Target, a Death-on-curing family protein from Bacillota: MSKIQLVVEDVLYFHEEMERTSRMEKGVRDMGLLASAVNAPFQSFGGVELYPTLTEKAARLCYGIAKNHPFFDGNKRTALHSMLVFLAVNGCALEEEDAVLEEVIIDVAAGNMASDELAVWLGEKVRRREMEGMWHG

Starting minibinder: MRRASREELRELLDILDETAEQFVEFVRSSDGSDPEARRERRELLRELLEIIRVFRRGFEGGFDIDEALRRLRDR

In silico complex, binder last:
Amino acid sequence: MSKIQLVVEDVLYFHEEMERTSRMEKGVRDMGLLASAVNAPFQSFGGVELYPTLTEKAARLCYGIAKNHPFFDGNKRTALHSMLVFLAVNGCALEEEDAVLEEVIIDVAAGNMASDELAVWLGEKVRRREMEGMWHG
Amino acid sequence: MRRASREELRELLDILDETAEQFVEFVRSSDGSDPEARRERRELLRELLEIIRVFRRGFEGGFDIDEALRRLRDR
């Protein structure tokens, strides 16, 4: 089954929610950087995906928004929520406290955690939704 | 204000999965240029965001989990 890709409008919506619920500078600083961050997870060259696994795609989306600052404000929280929704629509959930997630996203934004390192961390933390069934059969 | 129980966290994950499946089916079956389709997409994203926020806060406590679950069950 193909993975669900979020589009620029989806991420703009998540940022609008951050603007509505907190005091922050509004708006998109660089639409090109936003589009790049949203599309990077699904890039391929020569028919080969650069980010083939779900956790690699989720990490790249988060990294692209947090590190490249496409918004004037709210980049970290928008990156985090974009990643979490991306995981959710692809059948995964990240079972982790806000405090830990905040430390991770601060490290990403500061350049202390690369996209591939975030992908490894996600692989350790993400829980896939499995069909209940044959445990008793 | 308390942390969510294991059973409540499972319920939140089930709600999340159900809503995510609705989003996937909607995306695969709809014309993105239709204004009503765009409104429905945004509404499903809003629901996904709310469920995710409640789920994360259920780990920590510090909000009214009983009220949050009531809202999500009634959607």
């Amino acid at each position: 089954m193909s993975k669900i890709q979020l589009v620029v409008e989806d991420v703009l919506y998540f940022h609008e929610e951050m603007e509505r619920t907190s005091r922050m500078e509004k708006g998109v600083r660089d639409m090109g950087l936003l589009a790049s961050a949203v599309n990077a997870p699904f890039q391929s060259f020569g028919g080969v995906e650069l980010y083939p696994t779900l956790t690699e795609k989720a990490a790249r989306l988060c990294y692209g928004i947090a590190k490249n600052h496409p918004f004037f404000d709210g980049n970290k929280r928008t990156a985090l929520h974009s990643m979490l929704v991306f995981l959710a629509v692809n059948g995964c959930a990240l079972e982790e406290e806000d405090a830990v997630l905040e430390e991770v996203i601060i490290d990403v934004a500061a350049g202390n955690m690369a996209s591939d390192e975030l992908a490894v961390w996600l692989g350790e933390k993400v829980r896939r939704r499995e069909m209940e069934g044959m445990w008793h059969g | 204000m308390r942390r969510a129980s294991r059973e409540e966290l499972r319920e939140l994950l089930d709600i999340l999965d159900e809503t995510a499946e609705q989003f996937v089916e909607f995306v695969r079956s709809s014309d993105g240029s239709d204004p009503e389709a765009r409104r429905e997409r945004r509404e499903l994203l809003r629901e996904l965001l709310e469920i995710i926020r409640v789920f994360r806060r259920g780990f920590e406590g510090g909000f009214d989990i009983d009220e949050a679950l009531r809202r999500l069950r009634d959607r």

The site combined a nonpolar helical patch (target F14, L84, V85, A88, V89) with an acidic stretch (target E95 to D98). Binder helix 2 ran from target D10 and Y13 across the patch to that stretch, with helix 1 alongside. No binder was made or tested; all structures and binding effects are predictions. Each round edited the template, the best design up to that point.

In round 1, the A20L/R56V/R57L substitutions greatly reduced predicted affinity. L20 packed against target A88 and V89, and L57 against H81. V56 met target L84 but lost the arginine's hydrogen bond to H81, salt bridge to D98 and packing against L101. The binder also shifted, and no edit could be blamed alone.

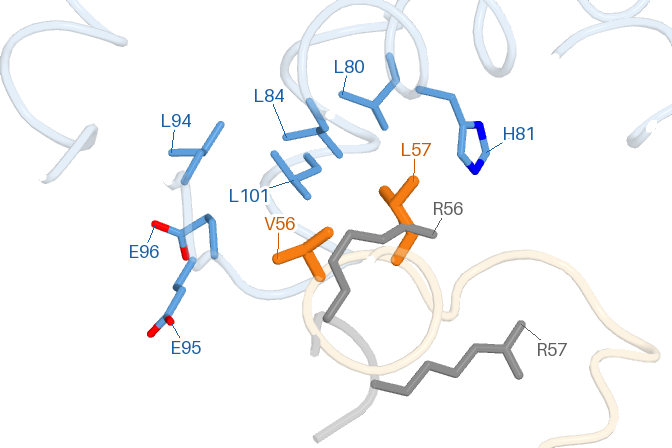
R56V/R57L near target H81, L84 and L101, with old side chains gray, new ones orange and target residues blue. Throughout, dashed lines are the polar contacts of just the one model drawn; the discussion ignores those that don't recur across predictions.

With R57N in place in round 2, the binder was predicted to bind about as before. Neither side chain held a steady contact with the target, which probably explained the tolerance. The edit was not kept.

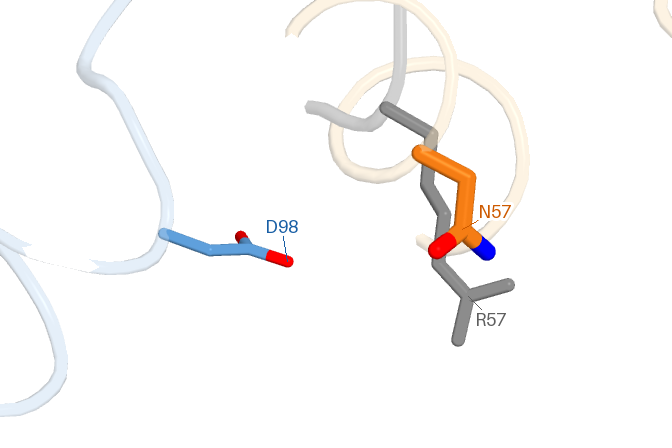
R57N beside target D98.

Introducing D14Y/V24Y/L48W in round 3 gave a steep decline in predicted binding, and the binder could not be placed reliably. V24 had rested against target I4, L48 had grazed target V85 and V89, and D14 had no steady partner. The larger rings may have crowded the interface.

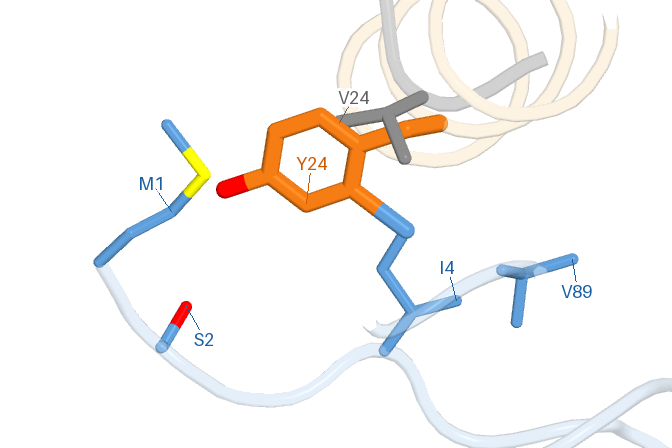
V24Y near target S2, I4 and V89.

In round 4, the R42Q substitution was roughly neutral for predicted affinity and was not kept. Glutamine still packed against target Y13 but gave up the salt bridge to E16, suggesting that this charge pair contributed little.

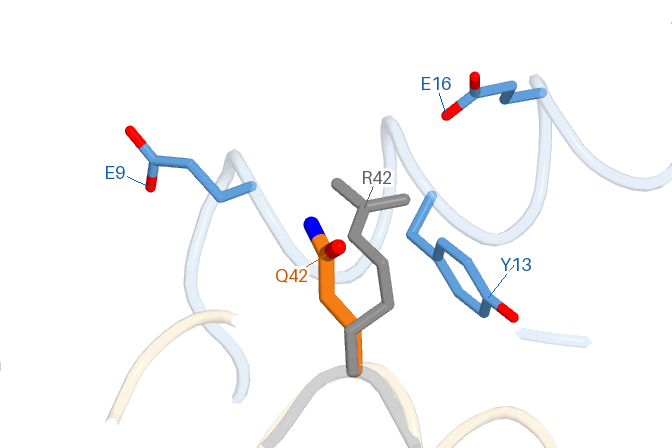
R42Q near target E9, Y13 and E16.

Once D14Y/R41N/L45F was made in round 5, the binder was predicted to bind far more loosely, with no dependable placement. In the template, R41 formed a salt bridge with target D10, and L45 sat against target D10, Y13 and F14. Lost charge or added bulk could have been responsible.

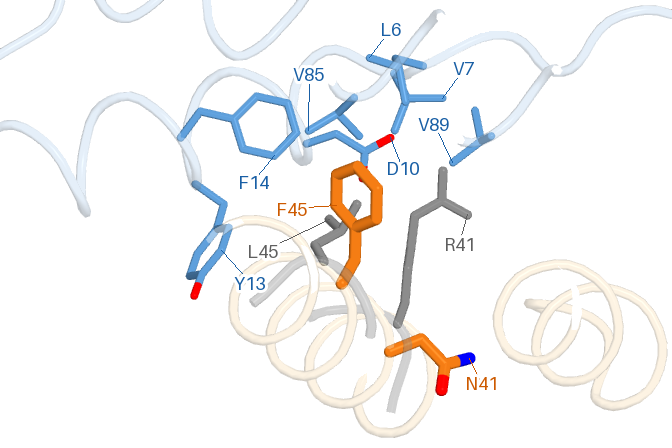
R41N/L45F laid onto the template's pose, near target D10, Y13 and F14.

Introducing A20E in round 6 brought a large decline in predicted binding and left the pose uncertain. This helix 1 alanine had lightly touched target A88 and V89. A carboxylate there would probably have to shed water without gaining a polar partner.

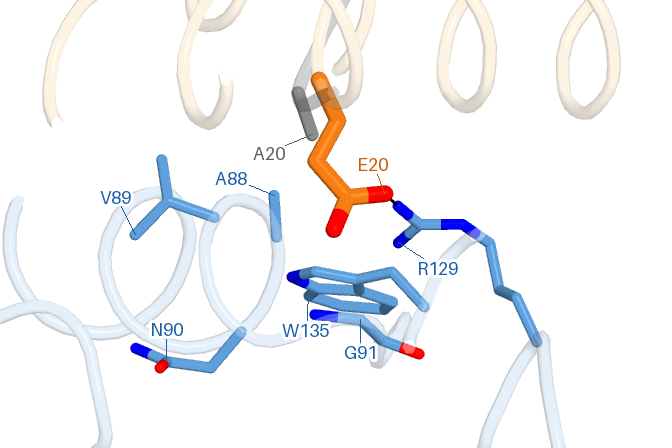
A20E near target A88, V89 and R129.

In round 7, the F59L substitution enhanced predicted affinity and entered the template. On helix 2, phenylalanine had lain against target E95, E96 and E97, whereas leucine touched only E95 and E96. The smaller side chain may have fitted this loop more easily, though the contacts alone did not explain the gain.

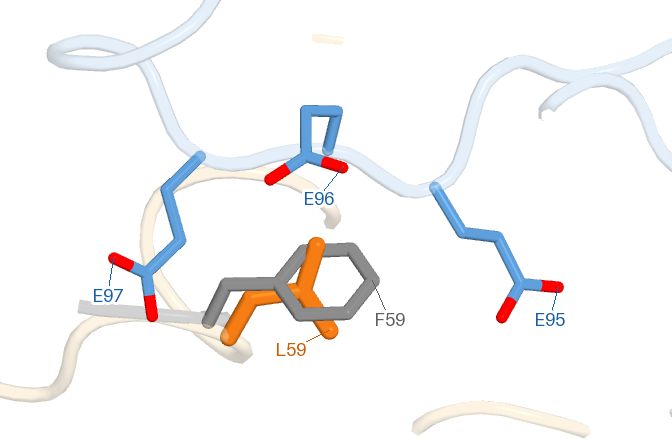
F59L beside target E95, E96 and E97.

With R57A in round 8, the binder was expected to bind much as before, and the template stood. The arginine had only brushed target D98, and alanine made no lasting contact. A salt bridge between binder R38 and target E9 also disappeared, at no evident cost.

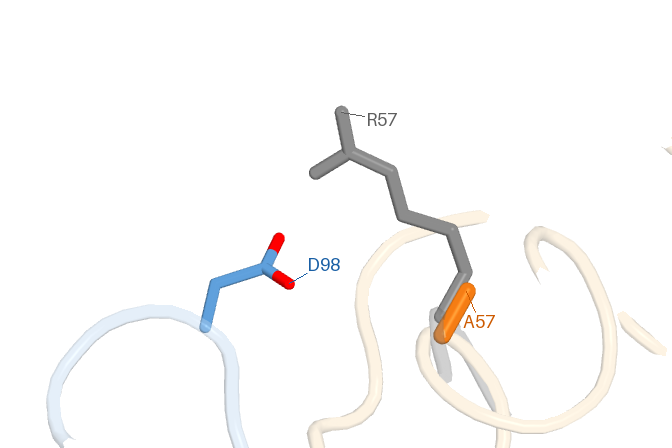
R57A beside target D98.

Introducing L13Y/R28K/L59F in round 9 produced a sharp drop in modelled binding. Position 13 traded target W135 for A93 and E95, and position 28 lost its hydrogen bond to the target S2 backbone. The binder shifted, putting the restored F59 against target R77, L80, E102 and I105, while binder V24 left target I4 and binder L45 left target Y13. The reversal at 59 could not be assigned the whole loss.

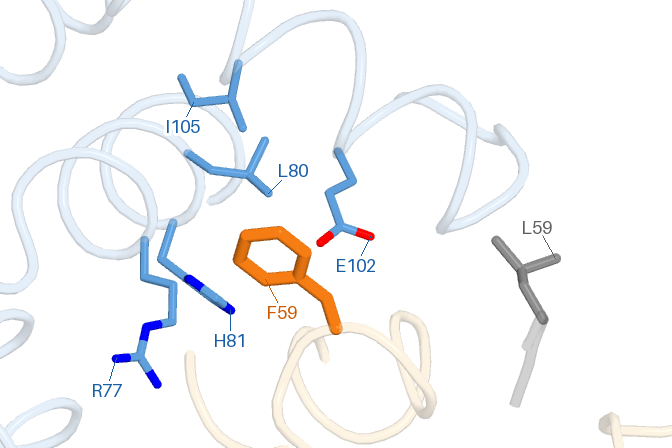
L59F near target R77, L80, E102 and I105, with the old binder laid onto the new pose.

In round 10, the L49I substitution reduced predicted affinity. Leucine, midway along helix 2, had contacted target F14, H81 and V85; isoleucine no longer reached V85. The two are equally large and similarly nonpolar, so branching nearer the backbone probably spoiled the fit.

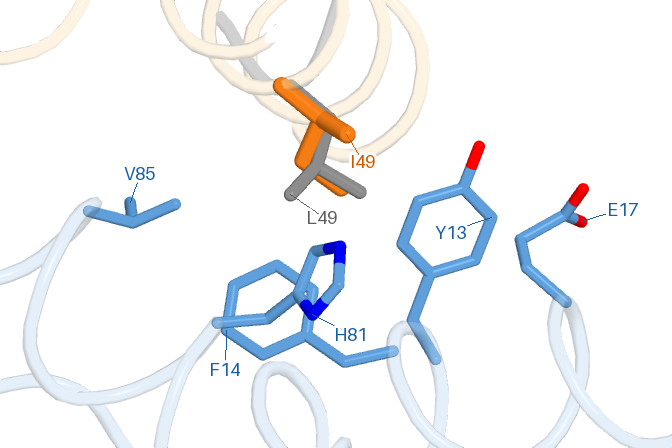
L49I among target F14, H81 and V85.

Once R42W/R57E/E60D was made in round 11, the binder was predicted to bind far more weakly and had no trustworthy pose. R42 had engaged target Y13 and E16, and E60 had hydrogen-bonded to the target D98 backbone. Tryptophan's bulk, aspartate's shorter reach and a new negative charge at 57 near target D98 were all plausible causes.

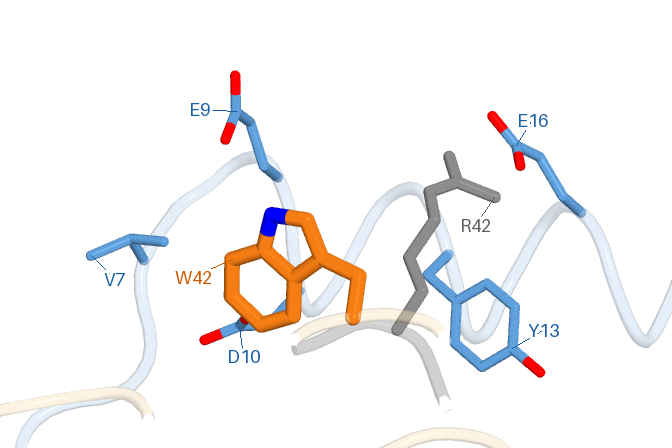
R42W laid onto the template's pose, near target Y13 and E16.

Introducing R41M in round 12 caused a large fall in predicted binding, with no reliable placement. Methionine is long but uncharged, and could not replace the salt bridge to target D10. That pair appeared to be an anchor, consistent with round 5, where R41N also removed the charge.

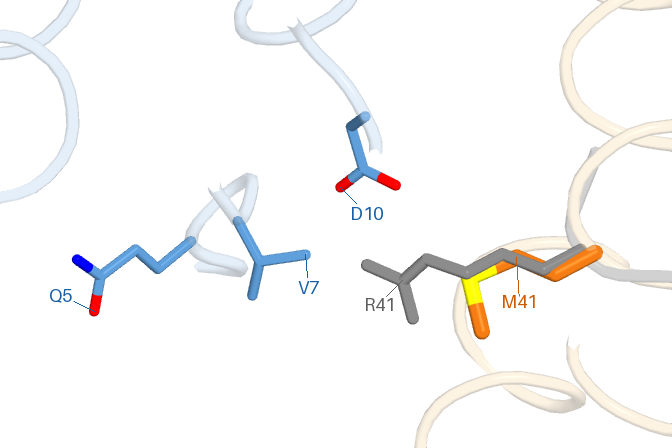
R41M laid onto the template's pose, near target Q5, V7 and D10.

In round 13, the R10H/F23Y/R57Q substitutions left predicted affinity about level and were not kept. Y23 retained target V89 and added a hydrogen bond to D10, H10 packed against target W135, and Q57 only skimmed target D98. Elsewhere, binder D17 lost target W135 and binder R28 lost its hydrogen bond to target S2, so gains and losses may have cancelled.

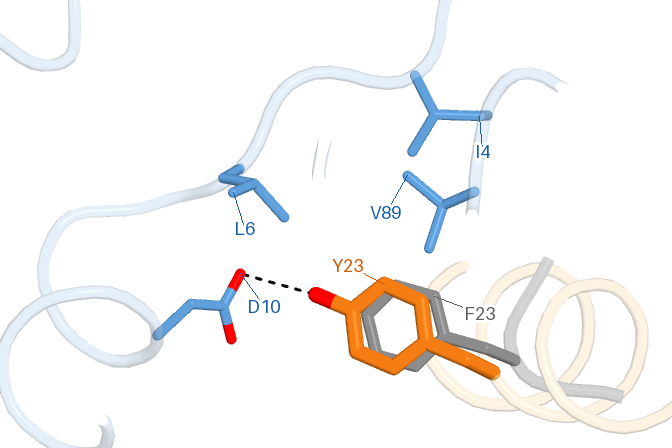
F23Y near target L6, D10 and V89.

With V24F/L45F/R56N in round 14, the binder was expected to bind much more loosely, and its position became uncertain. Rings replaced aliphatic side chains that had fitted against target I4 and against D10, Y13 and F14. Asparagine replaced an arginine that had reached target L84, L101 and D98. L45F again accompanied a large loss, but was never tried alone.

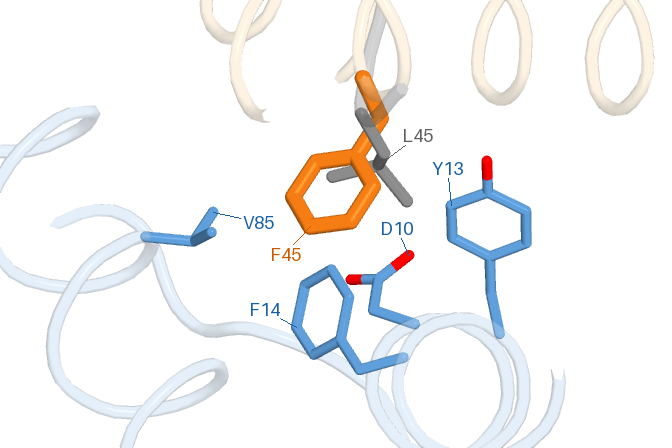
L45F laid onto the template's pose, near target D10, Y13 and F14.

Introducing R46G/R53E/R56M in round 15 gave an improvement in predicted binding, and all three edits joined the template. Where R53 had lacked a steady partner, E53 formed a salt bridge with target R77 and a hydrogen bond to H81, despite lying near D98. M56 gave up the salt bridge to target D98 but packed against it, L84 and L101. Position 46 still only grazed target Y13, and binder L59 exchanged target E95 for E97. The new polar contacts and methionine's flexible, nonpolar chain may both have helped, but neither was isolated.

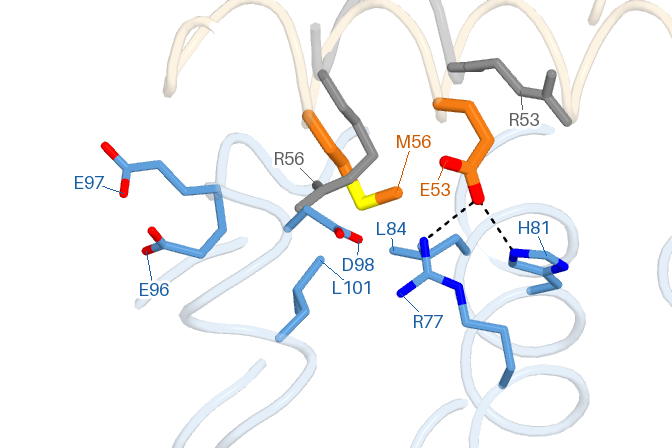
R53E/R56M near target R77, H81, L84, D98 and L101.

In round 16, the E60A substitution lowered predicted affinity and was not kept. Glutamate had packed against target E97 and D98 and hydrogen-bonded to the backbone of D98 and A99; alanine merely grazed E97. Those contacts apparently outweighed the repulsion between neighboring acids.

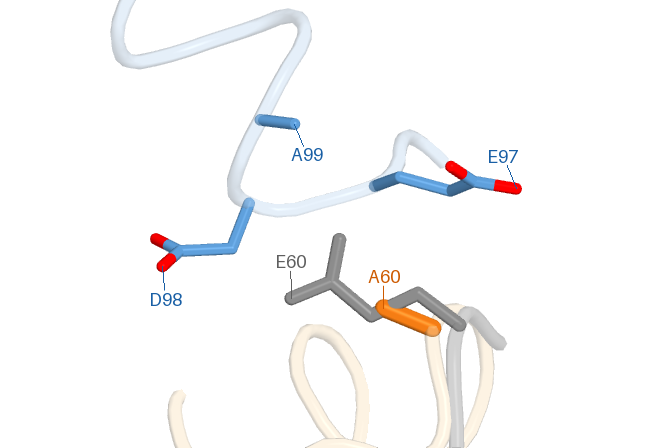
E60A beside target E97, D98 and A99.

The best design carried R46G/R53E/R56M/F59L and was predicted to bind far better than the start: MRRASREELRELLDILDETAEQFVEFVRSSDGSDPEARRERRELLGELLEIIEVFMRGLEGGFDIDEALRRLRDR

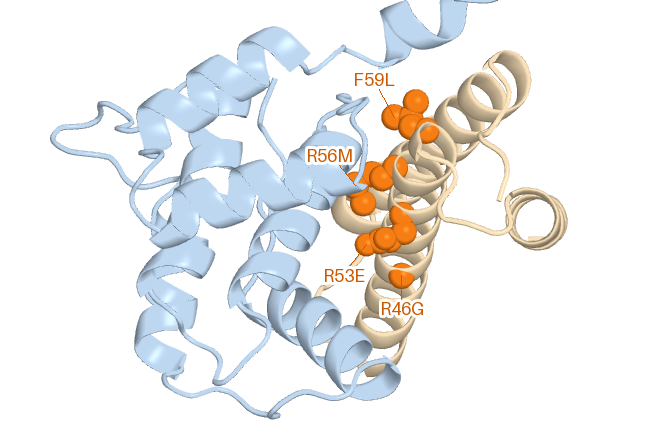
The final complex, with the target pale blue, the binder pale orange and side chains that differ from the start as orange spheres.

The predictions favored an interface carried mainly by binder helix 2, with polar anchors around a nonpolar middle. At one end, they favored a positive charge at 41 facing target D10. At the other, they favored leucine over phenylalanine at 59, and glutamate at 60 to reach the target backbone. Between them, leucine suited 49 better than isoleucine, flanked by binder L45 and I52. Glutamate at 53, facing target R77 and H81, and methionine at 56, against target L84 and L101, were favored as a set with G46. Position 57 tolerated asparagine or alanine, and 42 tolerated glutamine.

The predictions argued against an acid at binder position 20, losing the charge at 41 and trimming 60 to alanine. Less certainly, because those edits came in groups, they also argued against aromatic rings at 24, 45 and 48 and short side chains at 56.